The residue that stands out on this face of FlgB, a rod protein of the flagellar basal body, is a glutamate on one of the helices, where CDR2 and CDR3 of the starting nanobody meet. The site around it mixes more acidic side chains with patches of valine, leucine and alanine. Every structure here is a model, and every effect on binding comes from calculation rather than experiment.

Target (from Deltaproteobacteria, possibly one domain): MKTDFTVSVLAKAMNLRLQKHSAIASNLANADTPGFRPRSVSFEESLQQAVERRDTRQLGGLQARIEITDDGVPRLDGNSVSVDKQMAEMTENSTVYSATAEFLRRKLGMIKRVIE

Starting nanobody: QVQLVESGGGSVQAGGSLRLSCAASGTTFLIYRFGWFRQAPGKEREGVAALLRYTRNTYYADSVKGRFTVSLDNAKNTVYLQMNSLKPEDTALYYCAAGLSFSYNWLSQEDYKYWGQGTQVTVSA

Modelled complex:
């Protein structure tokens, strides 16, 4: 059975959002770890590009980019995690994940009814 | 393949109000952030307001806090900027912008991928 392109996009987006959530959680767990620098997970530009091109191969092979990115000026212990920034990103990422999951559920329900 | 079209600009006297609209079309379901920017003649483009699509959190430049309100109508894919108590300093070309990701620095123009052509707002003393 061919997988619907929109379903594939939504499923990939959810997977990437889980990876981002894990990175944010790790940054928060290390907010007091001397010398720790936060990791950022980026994928949104590449995902949009694959969607605009309707490129199933680019979508299937898409990987998040993980980079060390300071949240601001490091503290005296060298830690550059901003709890406020990481919490804001966690809230945004979780909200988008939930909205994406709801859209996917509705899309799958539509496909099931057509097939039946 | 997102297109943004602004409207609602015009001339008004100081103390007046205008409501700008920004209609988004195309592949919009991956748009996560909308922003309003403005550029007065001879000046750098600056951030005015931003709205996170899913959380509905809003952000404003200090110069417009309490006077401007950004909102979103998902059914129409339209972002609004309600501008009250307008001042001559608000005279500028106003741009709508859309971004694909959260950015803690909502003023960062580099994080907005799609831009409209702008609508002129002129406020007379």
């Amino acid at each position: 059975m061919k997988t619907d392109f929109t379903v594939s996009v939504l499923a990939k987006a959810m997977n990437l959002r889980l990876q981002k959530h894990s990175a944010i959680a790790s940054n928060l767990a290390n907010a007091d770890t001397p010398g720790f620098r936060p990791r950022s997970v980026s994928f949104e530009e590449s995902l949009q590009q694959a969607v605009e091109r309707r490129d199933t191969r680019q979508l299937g092979g898409l990987q998040a980019r993980i980079e060390i990115t300071d949240d601001g000026v490091p503290r005296l212990d060298g830690n550059s995690v901003s709890v406020d920034k990481q919490m804001a990103e966690m809230t945004e990422n979780s909200t988008v994940y939930s909205a994406t999951a709801e859209f996917l559920r509705r899309k799958l329900g539509m496909i099931k009814r057509v097939i039946e | 393949q997102v297109q943004l079209v602004e409207s609602g600009g015009g001339s008004v006297q100081a103390g007046g109000s205008l409501r700008l609209s920004c209609a988004a079309s195309g592949t919009t379901f991956l748009i996560y952030r909308f922003g309003w920017f403005r550029q007065a003649p001879g000046k750098e483009r600056e951030g005015v307001a931003a709205l996170l699509r899913y959380t509905r959190n809003t952000y404003y430049a200090d110069s417009v806090k309490g006077r401007f309100t950004v909102s979103l109508d998902n059914a129409k894919n339209t972002v609004y900027l309600q501008m009250n108590s307008l001042k001559p300093e608000d005279t500028a070309l106003y741009y709508c912008a859309a971004g694909l990701s959260f950015s803690y620095n909502w003023l960062s123009q580099e994080d907005y991928k799609y831009w409209g052509q702008g609508t002129q707002v002129t406020v007379s003393a």

Numbering runs sequentially along each chain, with no antibody scheme, which makes that glutamate target E92. Each variant is built on and compared with the baseline, the best design so far.

The first variant makes two swaps in CDR1, F to L at position 29 and Y to S at position 32. F29 lies against target V9 and V51, and Y32 against target V96. After these swaps, the binder is predicted to bind much tighter, and both enter the baseline. L29 now meets target F103, S32 only grazes target E92, and binder L30 loses touch with target V51. Shedding two rings may let the loop settle differently, but neither swap can be credited alone.

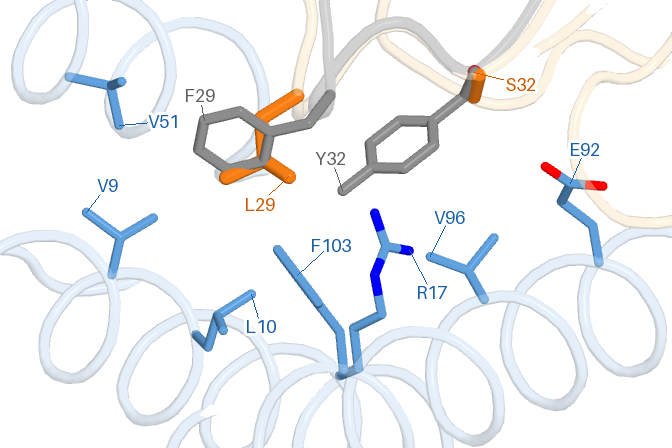
F29L and Y32S near target V9, V51, V96 and F103, with old side chains gray, new ones orange and target residues blue. Throughout, dashed lines are the polar contacts of just the one model drawn; the description keeps to bonds found in a majority of the models.

Next come L to F at position 100 and F to L at position 102, both in CDR3. L100 rests on target E44, E45 and Q48, and F102 on target A88, E89 and E92. With this exchange, the modelled hold on the target loosens greatly. F100 keeps the same partners, while L102 contacts target E92 and V96, leaving A88 and E89. The loop's composition is unchanged, so the placement of each shape probably matters.

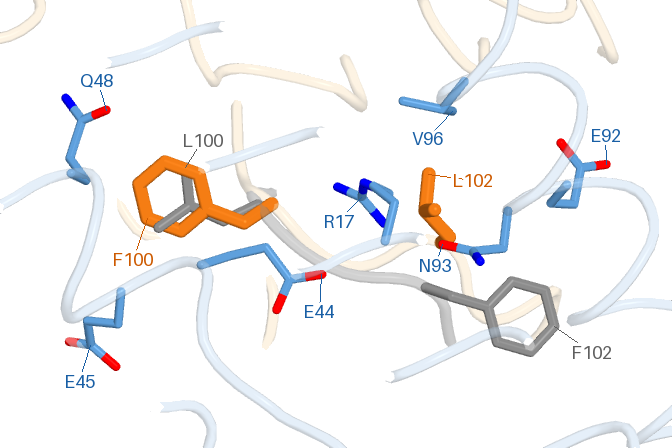
L100F and F102L with target E44, E45, Q48, E92 and V96.

Another variant combines Y to P at position 54 in CDR2 with Y to H at position 104 in CDR3. Y54 covers target V96 and A99, and Y104 lies along target D84, K85 and A88. The computed outcome is a strongly destabilized complex. P54 hardly reaches its patch. H104 keeps target A88 and hydrogen-bonds to target E92, but binder F102 comes off A88 and E89. One new polar bond seems poor payment for so much lost packing.

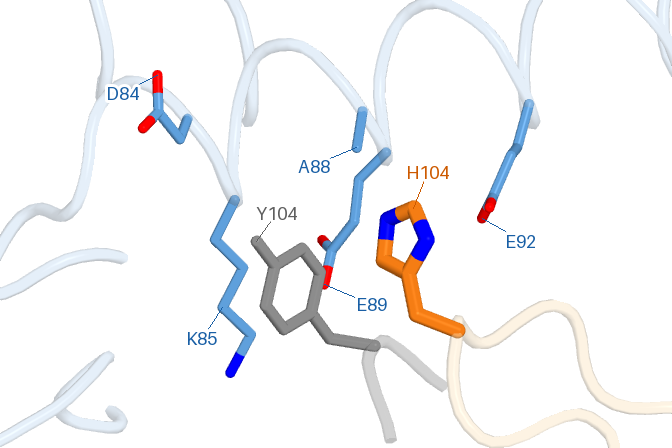
Y104H beside target D84, K85, A88, E89 and E92.

Now take L to K at position 100 alone, replacing the leucine on target E44, E45 and Q48. Following this swap, the binder is expected to bind far less tightly. The model gives no reliable placement, so there are no new contacts to read. Lysine looks attractive beside glutamates, but this spot may need a compact hydrophobe against their carbon stems more than it needs a charge.

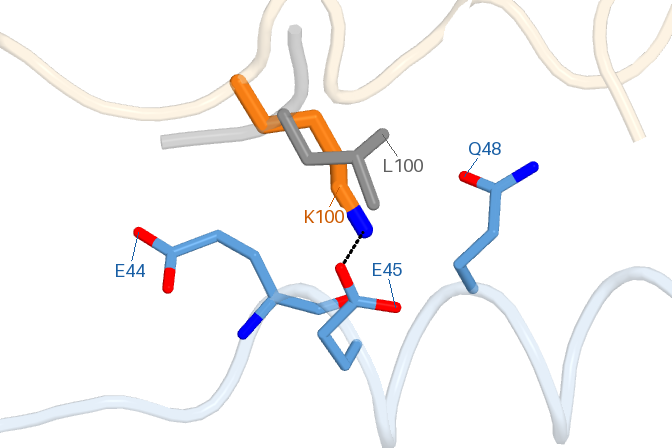
L100K with target E44, E45 and Q48.

The next pair is L to Y at position 30 in CDR1 and K to R at position 113 in CDR3. L30 sits on target L47 and Q48, and K113 forms a salt bridge with target E45. Set against the baseline, this variant's predicted binding is far inferior. Its position on the target is uncertain. Arginine preserves the charge, so crowding by the tyrosine is a natural suspect, though the two are not tested apart.

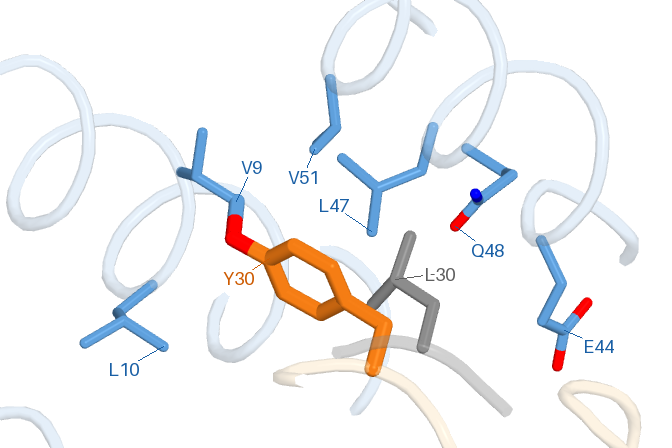
L30Y among target L47, Q48 and V51.

Two CDR3 aromatics change together, F to D at position 102 and Y to Q at position 114. F102 packs against target A88, E89 and E92, while Y114 hydrogen-bonds to target Q48 and E52. After these swaps, the binder is predicted to bind much more loosely. No dependable pose emerges. Aspartate would remove a broad nonpolar face and put negative charge beside glutamates, which plausibly accounts for some of the loss.

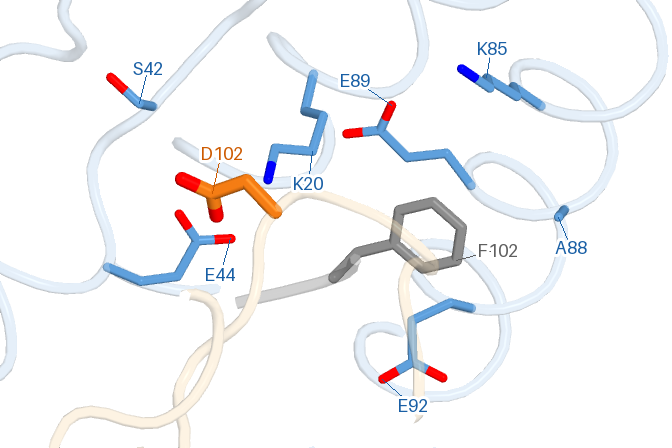
F102D near target A88, E89 and E92, with the variant laid onto the earlier design's pose.

Y to F at position 104 removes just the hydroxyl from the ring lying on target D84, K85 and A88. With this swap, the computed hold is essentially unchanged, and the baseline keeps tyrosine. F104 stays on K85 and A88 but no longer touches D84, suggesting that the hydroxyl contributes little.

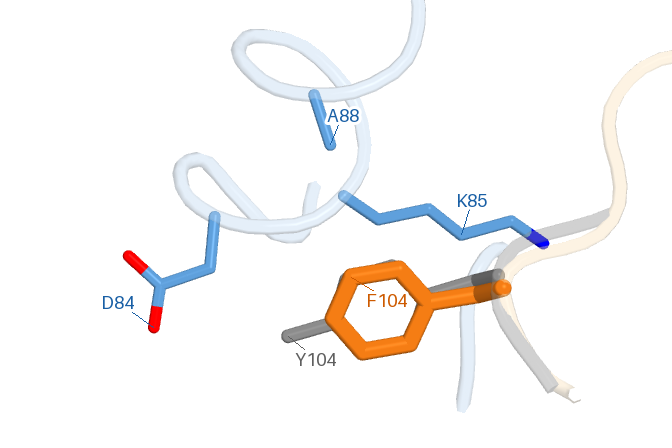
Y104F against target D84, K85 and A88.

Y to R at position 114 replaces the tyrosine that hydrogen-bonds to target Q48 and E52. The predicted outcome is a more stable complex, and R114 joins the baseline. The arginine makes a salt bridge with target E45, and binder S101 now hydrogen-bonds to target E44 instead of merely resting on it. A long, positively charged side chain probably suits this acidic stretch better than a neutral hydroxyl.

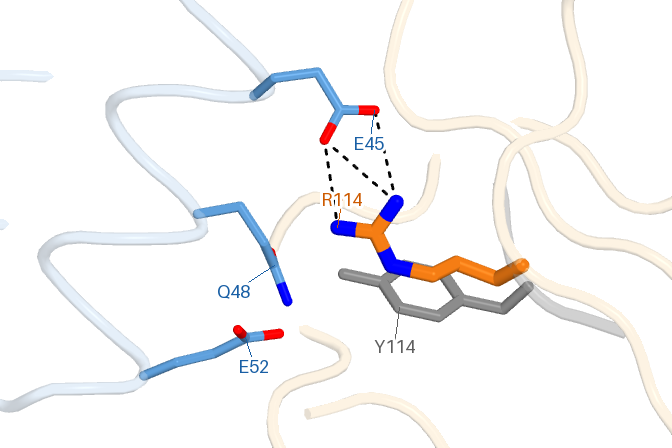
Y114R with target E45, Q48 and E52.

The following variant has L to N at position 100 and R to K at position 114. The leucine lies on target E44, E45 and Q48, and the arginine pairs with E45. Following these swaps, the binder is expected to bind much less tightly. The model cannot place it with confidence. As with lysine at 100, losing the hydrophobe may be the trouble, so this says little about lysine at 114.

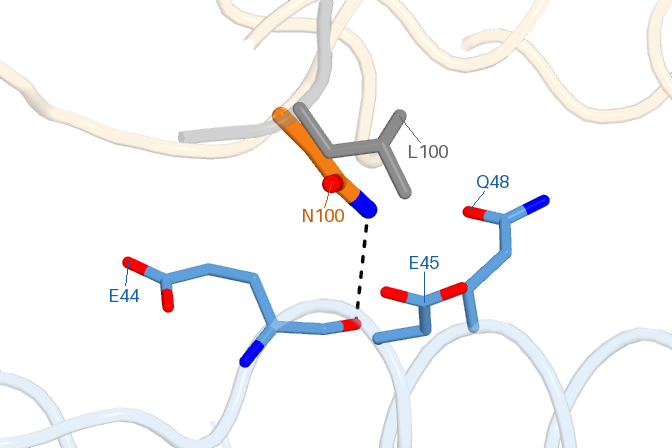
L100N beside target E44, E45 and Q48.

Then come S to I at position 32 and, in CDR3, W to Y at position 106. S32 just brushes target E92, and W106 has no consistent target contact. Against the baseline, predicted binding is superior, and both swaps are kept. I32 packs against target V96, Y106 grazes target A88, and neighboring binder R33 gains a salt bridge to target E92. Isoleucine may restore the V96 contact without the original tyrosine's bulk, although Y106 could share the credit.

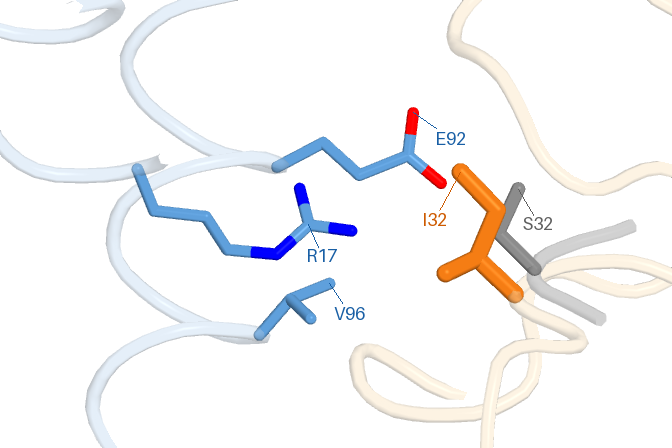
S32I near target E92 and V96.

Y to W at position 54 enlarges the ring over target V96 and A99. After this swap, the binder is predicted to bind more loosely. W54 keeps both partners and reaches target F103, and binder R114 adds a salt bridge to target E52, while binder L100 loses target E44. The contacts don't readily explain the loss, though the bigger ring may shift how the whole binder sits.

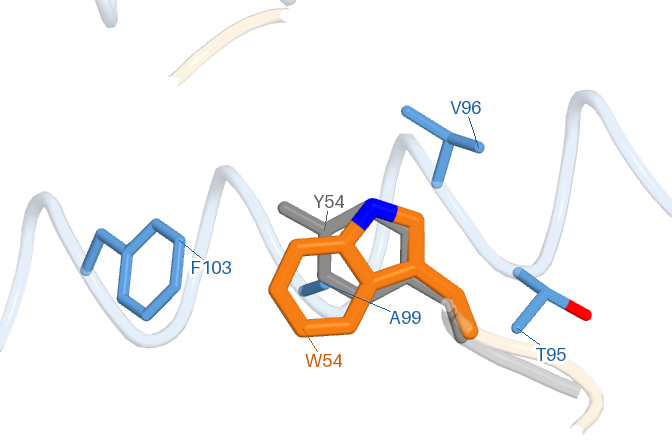
W replacing Y54 over target V96, A99 and F103.

Y to G at position 104 removes the side chain lying along target D84, K85 and A88. With this swap, the modelled hold loosens. G104 makes only glancing contact with target K85 and E89. Since phenylalanine was tolerated, the ring seems to be the useful part, though glycine may also make the loop floppier.

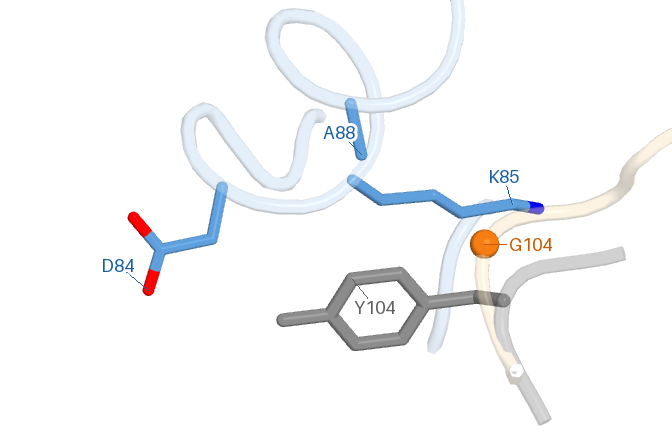
Y104G with target D84, K85 and A88.

Y to W at position 54 returns, paired with S to N at position 103 in CDR3. Y54 covers target V96 and A99, while binder S103 makes no lasting contact. The computed outcome is a severely destabilized complex. W54 again reaches target F103 and N103 finds no steady partner, but the salt bridge from binder R33 to target E92 disappears. The loss exceeds that of tryptophan alone, so position 103 may matter indirectly, through loop shape.

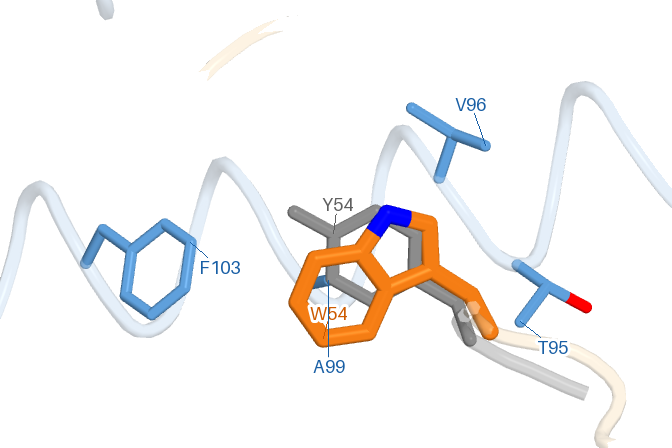
Y54W with target T95, V96, A99 and F103.

Another pairing joins Y to W at position 54, over target V96 and A99, with R to Y at position 114, where arginine bridges to target E45. Following these swaps, the binder is expected to bind far less tightly. W54 stays on V96 and A99, Y114 hydrogen-bonds to target E52, and the salt bridges from binder positions 114 and 33 are both gone. The steeper drop than with W54 alone fits the earlier preference for arginine at 114.

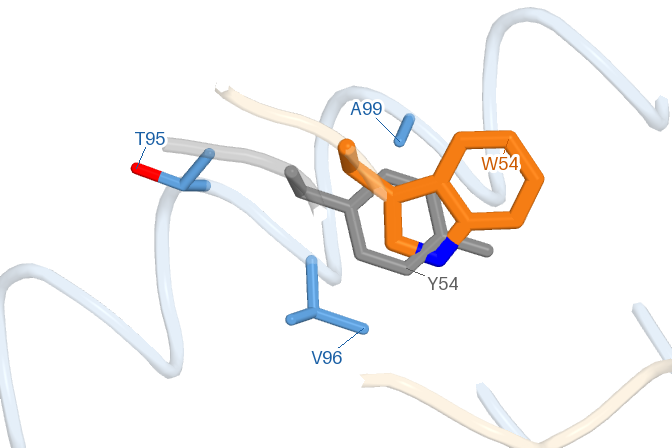
Y54W beside target T95, V96 and A99.

Next are Y to M at position 54 and Y to F at position 104, changing the tyrosines on target V96 and A99 and on target D84, K85 and A88, respectively. Compared with the baseline, predicted binding is far inferior. No trustworthy arrangement comes out. F104 was harmless on an earlier baseline, so suspicion falls on methionine, which is flexible and lacks tyrosine's flat face.

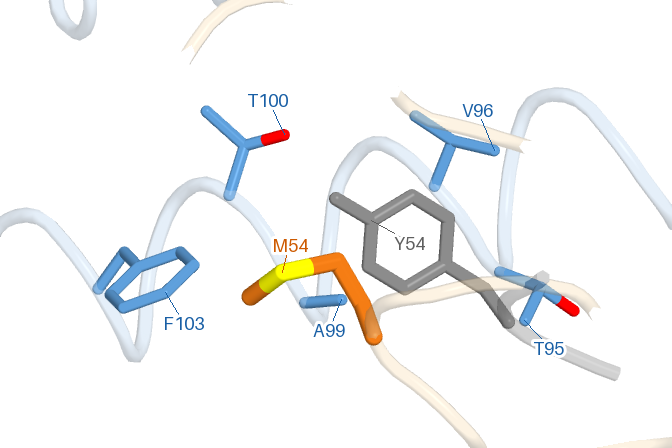
Y54M near target V96, A99 and F103.

T to I at position 27 in CDR1 comes with Y to D at position 104. T27 touches target Q48, V51 and E52, with a backbone hydrogen bond to Q48, and Y104 lies on target D84, K85 and A88. After these swaps, the binder is predicted to bind much more loosely. Its placement is unresolved. Aspartate removes the ring and brings negative charge near D84, while isoleucine adds bulk at a partly polar spot, so either could be responsible.

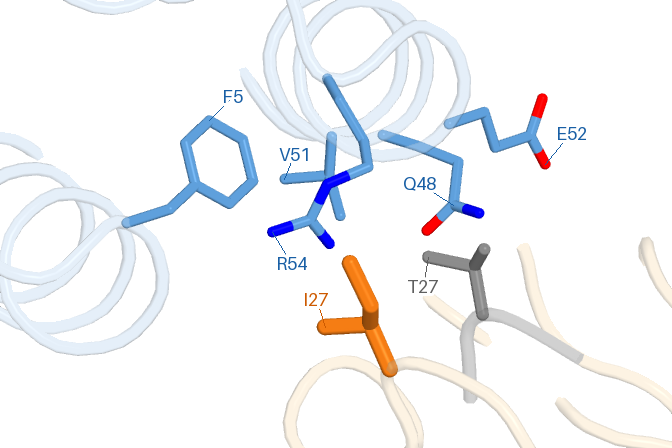
T27I with target Q48, V51 and E52.

The best design overall carries F29L, Y32I (by way of serine), W106Y and Y114R. It has a confidently modelled interface and is predicted to bind far better than the start.

Final nanobody: QVQLVESGGGSVQAGGSLRLSCAASGTTLLIIRFGWFRQAPGKEREGVAALLRYTRNTYYADSVKGRFTVSLDNAKNTVYLQMNSLKPEDTALYYCAAGLSFSYNYLSQEDYKRWGQGTQVTVSA

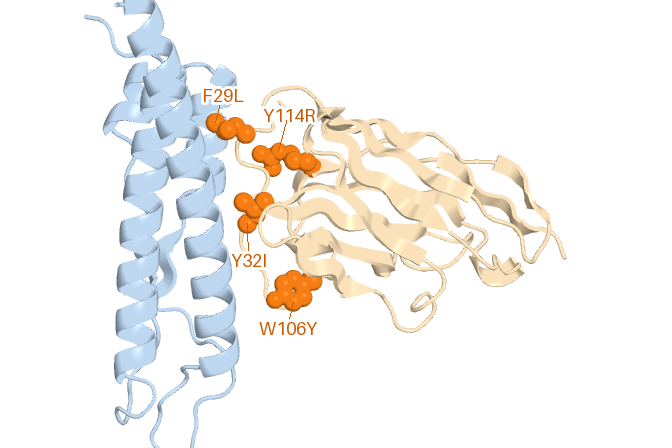
The final complex, with the target pale blue, the binder pale orange and side chains that differ from the start as orange spheres.

For this target, the predictions favor medium-sized aliphatic side chains in CDR1: binder L29 on target L10 and F103, L30 on target L47 and Q48, and I32 on target V96. They favor tyrosine at 54 over target V96 and A99, leucine at 100 against target E44, E45 and Q48, phenylalanine at 102 across target A88, E89 and E92, and either tyrosine or phenylalanine at 104 along target K85 and A88. The preferences at 29, 30, 32 and 102 rest on paired swaps and are less certain.

Positive charge is favored where it can reach a carboxylate without displacing that packing, as with binder R114 to target E45 and R33 to target E92. Small polar residues complete the modelled interface, with binder T27 at target Q48 and S101 at target E44. The predictions argue against charged or polar replacements for L100, aspartate at 102 or 104 in the pairs tried, stripping the ring from 54 or 104, and enlarging 54 to tryptophan, even though it can reach more of the target.